# Substitutions in a Minibinder Against a KaiC-like Protein

The target is a KaiC-like domain-containing protein from a Euryarchaeota archaeon.

Target sequence: MDIDPRIGDVLKSLSINSSVQVRHGANNAFDIIGSVVRPLLLEFGLPGIYISASRAAIEVIDALMEEGIDPSPMHFIDLVSTSTIGGTDVSHTNISFIDSPVMLEAIMLRTMYFQRARPNEQMFVILDSVHALSIYNEPRLLAEYIHTFVNTFRRRNTLSILFTIPDQVAPEVLANMDLYCTELIDRGDLIIG

Starting binder: MRRPLSPEEERREEEQEELLEKLLREVDEMYESGEIDEEEAFRRKVKILRLYIRGELVDVFGN

The two are predicted to dock like this:
Amino acid sequence: MDIDPRIGDVLKSLSINSSVQVRHGANNAFDIIGSVVRPLLLEFGLPGIYISASRAAIEVIDALMEEGIDPSPMHFIDLVSTSTIGGTDVSHTNISFIDSPVMLEAIMLRTMYFQRARPNEQMFVILDSVHALSIYNEPRLLAEYIHTFVNTFRRRNTLSILFTIPDQVAPEVLANMDLYCTELIDRGDLIIG
Amino acid sequence: MRRPLSPEEERREEEQEELLEKLLREVDEMYESGEIDEEEAFRRKVKILRLYIRGELVDVFGN
Repeated sequence: MDIDPRIGDVLKSLSINSSVQVRHGANNAFDIIGSVVRPLLLEFGLPGIYISASRAAIEVIDALMEEGIDPSPMHFIDLVSTSTIGGTDVSHTNISFIDSPVMLEAIMLRTMYFQRARPNEQMFVILDSVHALSIYNEPRLLAEYIHTFVNTFRRRNTLSILFTIPDQVAPEVLANMDLYCTELIDRGDLIIG
Repeated sequence: MRRPLSPEEERREEEQEELLEKLLREVDEMYESGEIDEEEAFRRKVKILRLYIRGELVDVFGN
């Protein structure tokens, strides 16, 4: 991972209820993951939820541990392993697996119920990624989900971080992210609209 | 980027979130009492979430 300290600096400047679109390229996803997760865990000391739709949760965990970042304050929602591997015998107490035709509802339920255990604590939720969810969901439904996601966690003392590759989502989805997210990080820079 | 919500919009979002929590709690109580099993509880909660995401959540059954 190549950690970009500018991303951590931007995150430090945000309000506790911010919702942040983080744009990245096709080949630098793990640099972005590290650059976001490291300051949240090590500098801010926040617990969080990682929604792993672009890759298996174990890949994220292994990459963080290789960088010396302890992922134990995080809970992972894995959307990939049951659909692609089928026989994976990975058992982790901090990973929930979703293999369901009602994927968006299940993500929301798992995220909300995990957060219920910490109703007065600041935490973060990372959606990795909006473009991965766009493979399985009609653009209009995904746009409605993102609106609901951002608004729900704003009211729950939660920093929301949504990863996207702009060229891999429908314009309606990207427009909704621009409309409803409070912040945009593009190439490590905070973009104020 | 995101525009501020009006006080009326803020109140409506609060009311929708309160209704969501109420309905989810009712399903959880039915599961905990043994009235429904885990699979039925999940199905009911999914239906509630679908309506909430679409902005269509109301107490349509009145029970």

All structures here are computed, and every judgment about binding rests on a prediction of the interface rather than a measurement.

## Candidate 1

The starting binder is the template, the best design so far. Its E17, in helix 1, forms salt bridges with target R155 and R156. The substitution E17->D is predicted to be harmful, so the template stays. D17 still lies against R155 but bridges only to R156, probably because aspartate is one carbon shorter.

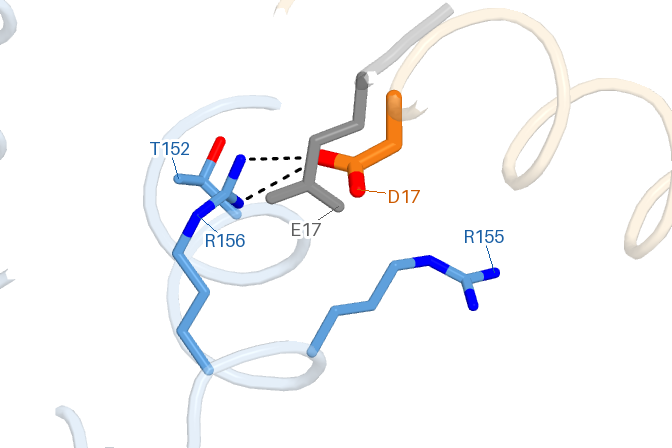
E17->D near target T152, R155 and R156, with the old side chain gray, the new one orange and target residues blue. Each close-up shows one of several predicted models, with close polar atoms joined by dashes; the discussion ignores those that don't recur across predictions.

## Candidate 2

R25->T changes a helix 1 residue that grazes target R116, while I48->L changes a helix 2 residue with no lasting target contact. This candidate is expected to be a stronger binder and becomes the template. T25 hydrogen-bonds to R116, binder L24 and K45 settle against target Y113, and L48 stays out of contact. Removing a positive charge beside R116 may help, though neither substitution is tested alone.

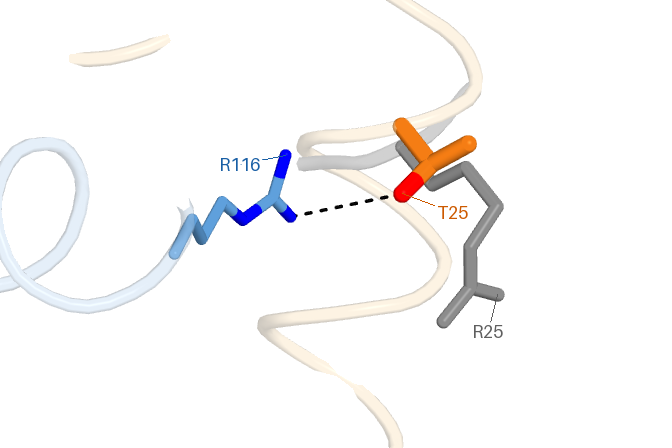
R25->T beside target R116.

## Candidate 3

Binder L49, in helix 2, rests against target E105, M108 and L109. With L49->M, the design is more likely to bind, by the model, and is carried forward as the template. M49 touches the same residues, so the contacts do not explain the gain. Its flexible, unbranched side chain may simply fit better.

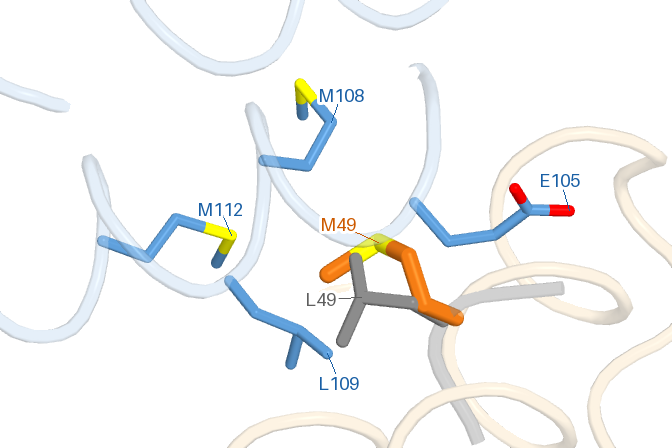
L49->M among target E105, M108, L109 and M112.

## Candidate 4

M1->L alters the opening loop, which touches target I192 and G193, and E17->Y replaces the partner of target R155 and R156. The pair is predicted to be harmful and is dropped. L1 makes only glancing contacts. Y17 lies against target M112, T152 and R156 and hydrogen-bonds to R156, but cannot form salt bridges. The lost charge is a plausible cause, although M1->L may contribute.

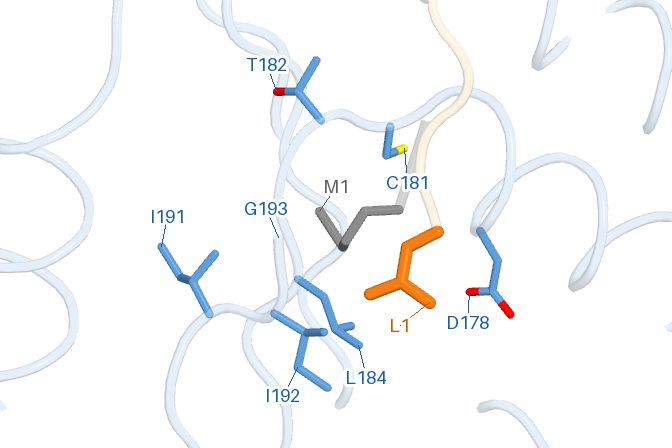
M1->L near target D178, L184, I192 and G193.

## Candidate 5

Y52->K and I53->V change neighbors in helix 2. Y52 leans on target T148 and hydrogen-bonds to T152 and R155; I53 contacts target E105, E144 and Y145, with a backbone hydrogen bond to T148. A much weaker binder is expected, and the template stands. K52 only brushes T148, while V53 touches E144, Y145 and T148 but no longer E105. The hydrogen bonds from both positions disappear, so either substitution could be responsible.

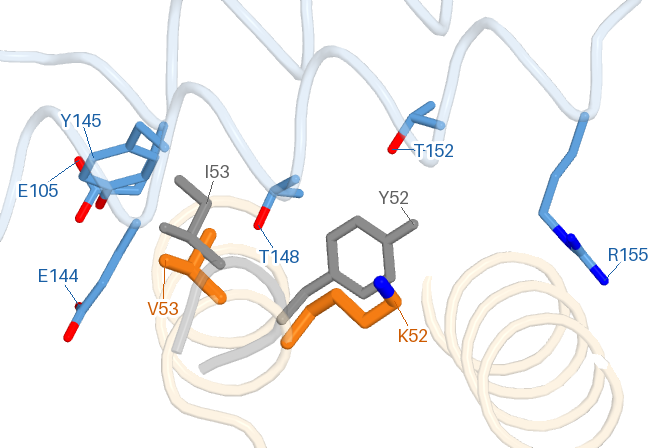
Y52->K and I53->V facing target E105, E144, Y145, T148, T152 and R155.

## Candidate 6

E21->M replaces a helix 1 residue salt-bridged to target R116 and R156, and R50->L replaces a helix 2 residue salt-bridged to target E105. By the model, this candidate is less likely to bind, and it is set aside. M21 still touches R116, and L50 touches E105, but neither can pair charges. The comparison cannot show which loss matters.

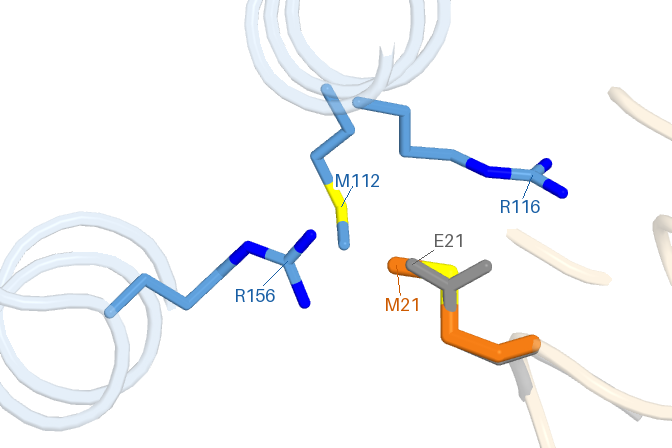
E21->M near target M112, R116 and R156.

## Candidate 7

E17->D shortens the partner of target R155 and R156, while I53->Y enlarges the residue lying against target E105, E144 and Y145. Together they are predicted to be very harmful and are not kept. D17 bridges only to R155. Y53 contacts target E105, M108 and T148, losing E144, Y145 and the backbone hydrogen bond. The setback exceeds that of E17->D in candidate 1, suggesting that the ring fits poorly.

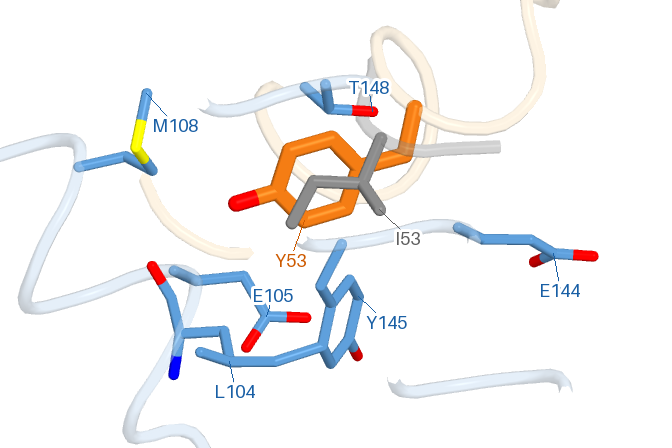
I53->Y among target L104, E105, M108, E144, Y145 and T148.

## Candidate 8

Here E17->D, opposite target R155 and R156, accompanies F42->A in helix 2, where the phenylalanine touches target V102. The candidate is far less likely to bind, by the model, leaving the template unchanged. D17 bridges only to R156, and A42 makes no lasting contact. Losing the ring probably adds to the cost of the shorter acid.

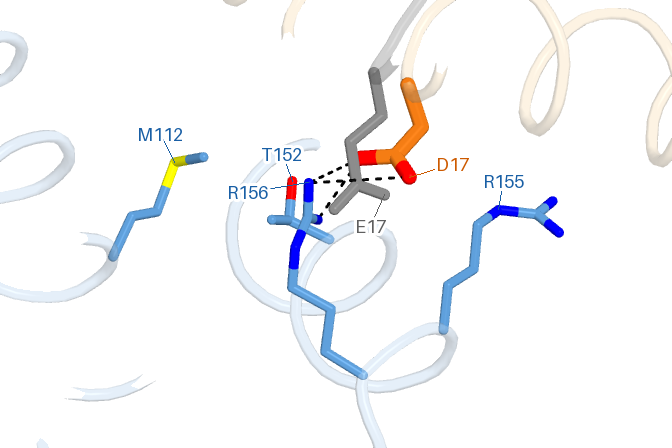
E17->D near target M112, T152, R155 and R156.

## Candidate 9

Binder K45 lies against target L109, and I53 against target E105, E144 and Y145. The substitutions are K45->I and I53->F. This design is expected to be a much weaker binder and is discarded. The model cannot place it reliably, so its contacts are unknown. A ring may crowd position 53, but K45->I could also be at fault.

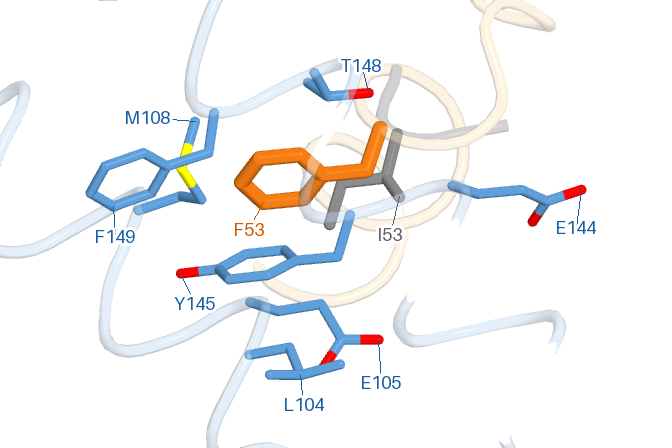
I53->F overlaid on the template's pose, near target L104, E105, M108, Y145, T148 and F149.

## Candidate 10

F42->Y adds a hydroxyl to the ring touching target V102, and R54->Q neutralizes a helix 2 residue that skims target E144. The pair is predicted to be harmless but brings no gain, so the template remains. Y42 lightly touches target S100, V102, A106 and L109, and Q54 still skims E144. Position 42 appears to accept either ring.

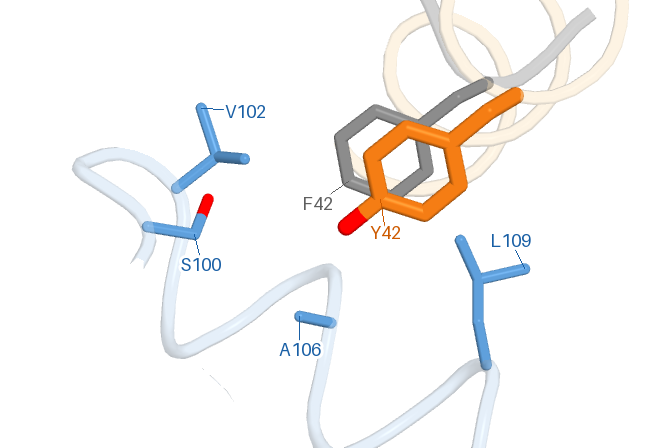
F42->Y near target S100, V102, A106 and L109.

## Candidate 11

E14->D and E17->D shorten two acids in helix 1. E14 only grazes target R155, whereas E17 bridges to both R155 and R156. The expected result is a weaker binder, which is not adopted. D14 gains a salt bridge to R155 as D17 loses its own. A bridge from a neighboring turn apparently does not make up for glutamate's reach at position 17.

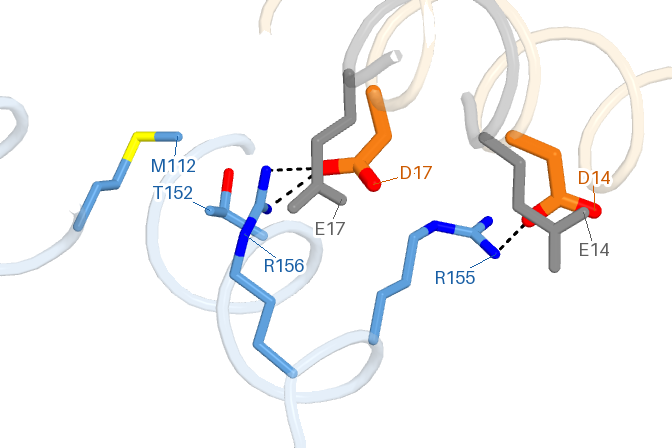
E14->D and E17->D near target M112, T152, R155 and R156.

## Candidate 12

I53->E alone puts an acid in place of the side chain lying against target E105, E144 and Y145. It is predicted to be severely harmful, and the template is retained. No reliable bound arrangement emerges. The carboxylate would probably be partly buried and repelled by E105 and E144.

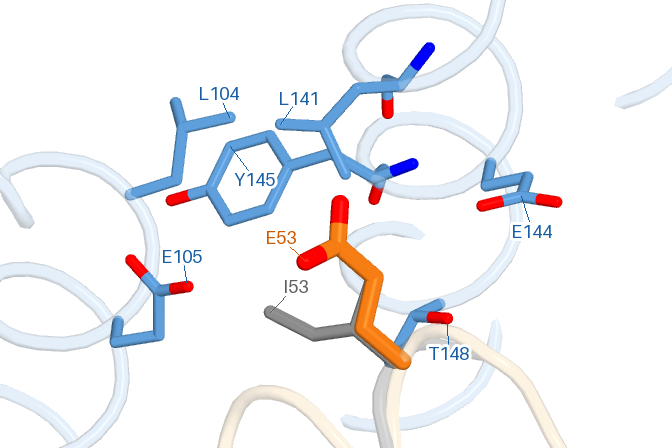
I53->E overlaid on the template's pose, near target L104, E105, L141, E144, Y145 and T148.

## Candidate 13

P4->E in the opening loop and E18->R in helix 1 change residues with no persistent target contact. The candidate is about as likely to bind as the template, by the model, and does not replace it. Neither new side chain engages the target, which probably explains the tolerance.

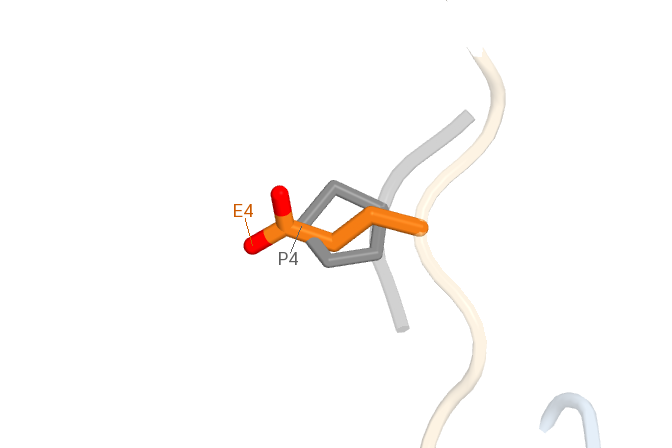
P4->E, with no target residue near enough to draw.

## Candidate 14

L5->Y enlarges a loop residue that brushes target N151 and R154, while L20->V shrinks a helix 1 residue resting on target M112. Predicted binding is essentially unchanged, and the template stays. Y5 hydrogen-bonds to target H147 and lies against N151, R154 and Y180, but V20 hardly reaches M112. A gain and a loss may cancel, or both may be unimportant.

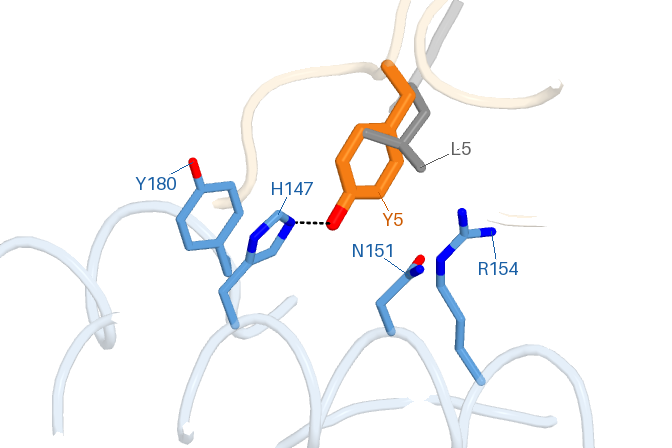
L5->Y beside target H147, N151, R154 and Y180.

## Candidate 15

E21->G removes the side chain that bridges to target R116 and R156. The substitution is predicted to be harmless, though no improvement, and is not carried forward. G21 makes no lasting contact, so these bridges seem dispensable. That shifts suspicion in candidate 6 toward R50->L, although methionine at position 21 could carry its own cost.

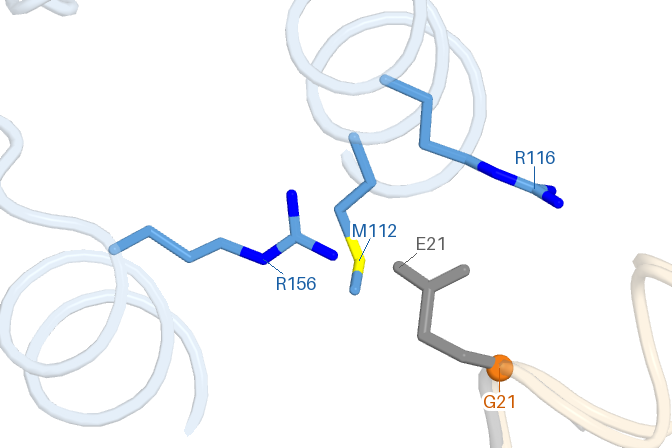
E21->G near target M112, R116 and R156.

## Candidate 16

V46->E replaces a helix 2 residue touching target V102 and E105, and I53->E replaces one touching target E105, E144 and Y145. Binding is far less likely, by the model, and the template holds. The complex cannot be modelled with confidence. Both acids would approach E105, but I53->E alone already has this effect, leaving the role of V46->E unknown.

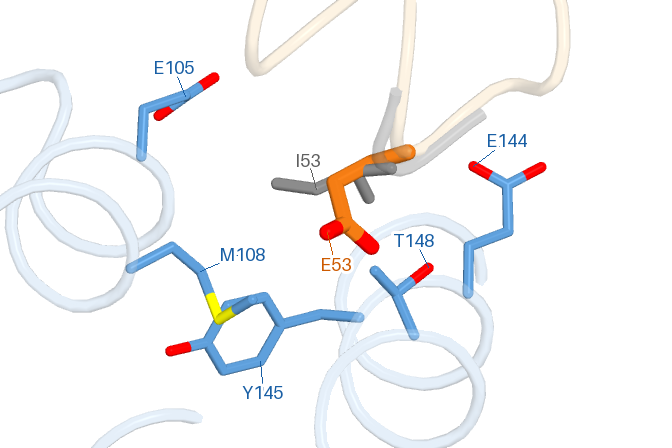
I53->E overlaid on the template's pose, near target E105, M108, E144, Y145 and T148.

## Candidate 17

R2->Y changes a loop residue that lies along target L179, C181 and T182, with a backbone hydrogen bond to C181. E13->S changes a helix 1 residue that hydrogen-bonds to target H147 and bridges to R155. The pair is predicted to be helpful and becomes the template. Y2 rests against target Y180, C181 and T182, and its backbone bonds to D178. S13 hydrogen-bonds to R155, and binder E10 regains a salt bridge to that arginine. Either substitution, or both, may supply the gain.

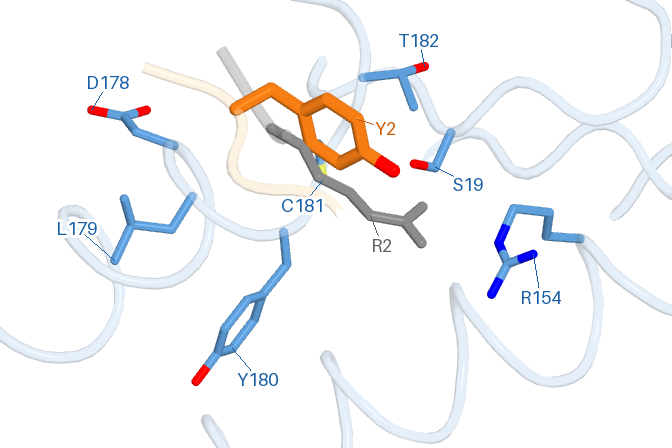
R2->Y near target R154, D178, L179, Y180, C181 and T182.

## The Final Design

Candidate 17 is the best overall, carrying R2->Y, E13->S, R25->T, I48->L and L49->M. It is expected to be a much stronger binder than the starting design, and its interface is predicted with confidence.

Final binder: MYRPLSPEEERRSEEQEELLEKLLTEVDEMYESGEIDEEEAFRRKVKLMRLYIRGELVDVFGN

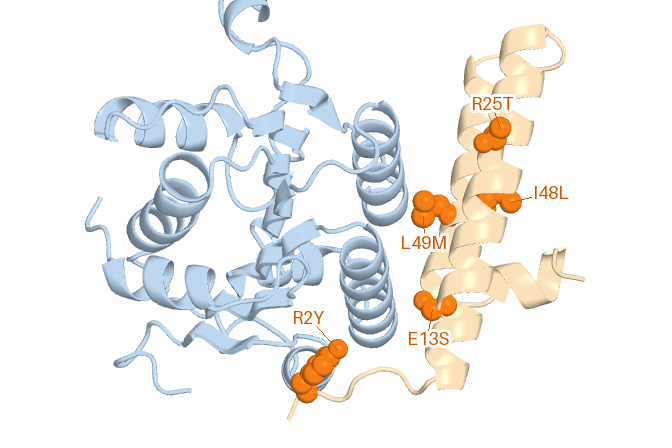
The final complex, with the target pale blue, the binder pale orange and side chains that differ from the start as orange spheres.

## What the Target Wants

Along helix 2, the predictions favor nonpolar contact with the target surface around V102, E105, M108, L109 and Y145. Methionine is preferred to leucine at binder position 49. Isoleucine is the safest choice at 53, where every candidate with a replacement fares far worse in the model. Paired substitutions give weaker support for keeping a ring at 42, arginine at 50 opposite target E105, and tyrosine at 52 beside target T148 and T152.

Along helix 1, the predictions favor glutamate at binder position 17, long enough to reach both target R155 and R156. Small hydroxyl side chains at 13 and 25 hydrogen-bond to target R155 and R116, and the opening loop, with Y2, follows the target backbone at D178 and L179. These three residues each arrive with a second substitution, so their individual value is uncertain.

Binder positions 4, 18 and 21 appear tolerant. The predictions argue most clearly against shortening E17 and against placing an acid at position 53, next to the target's own glutamates.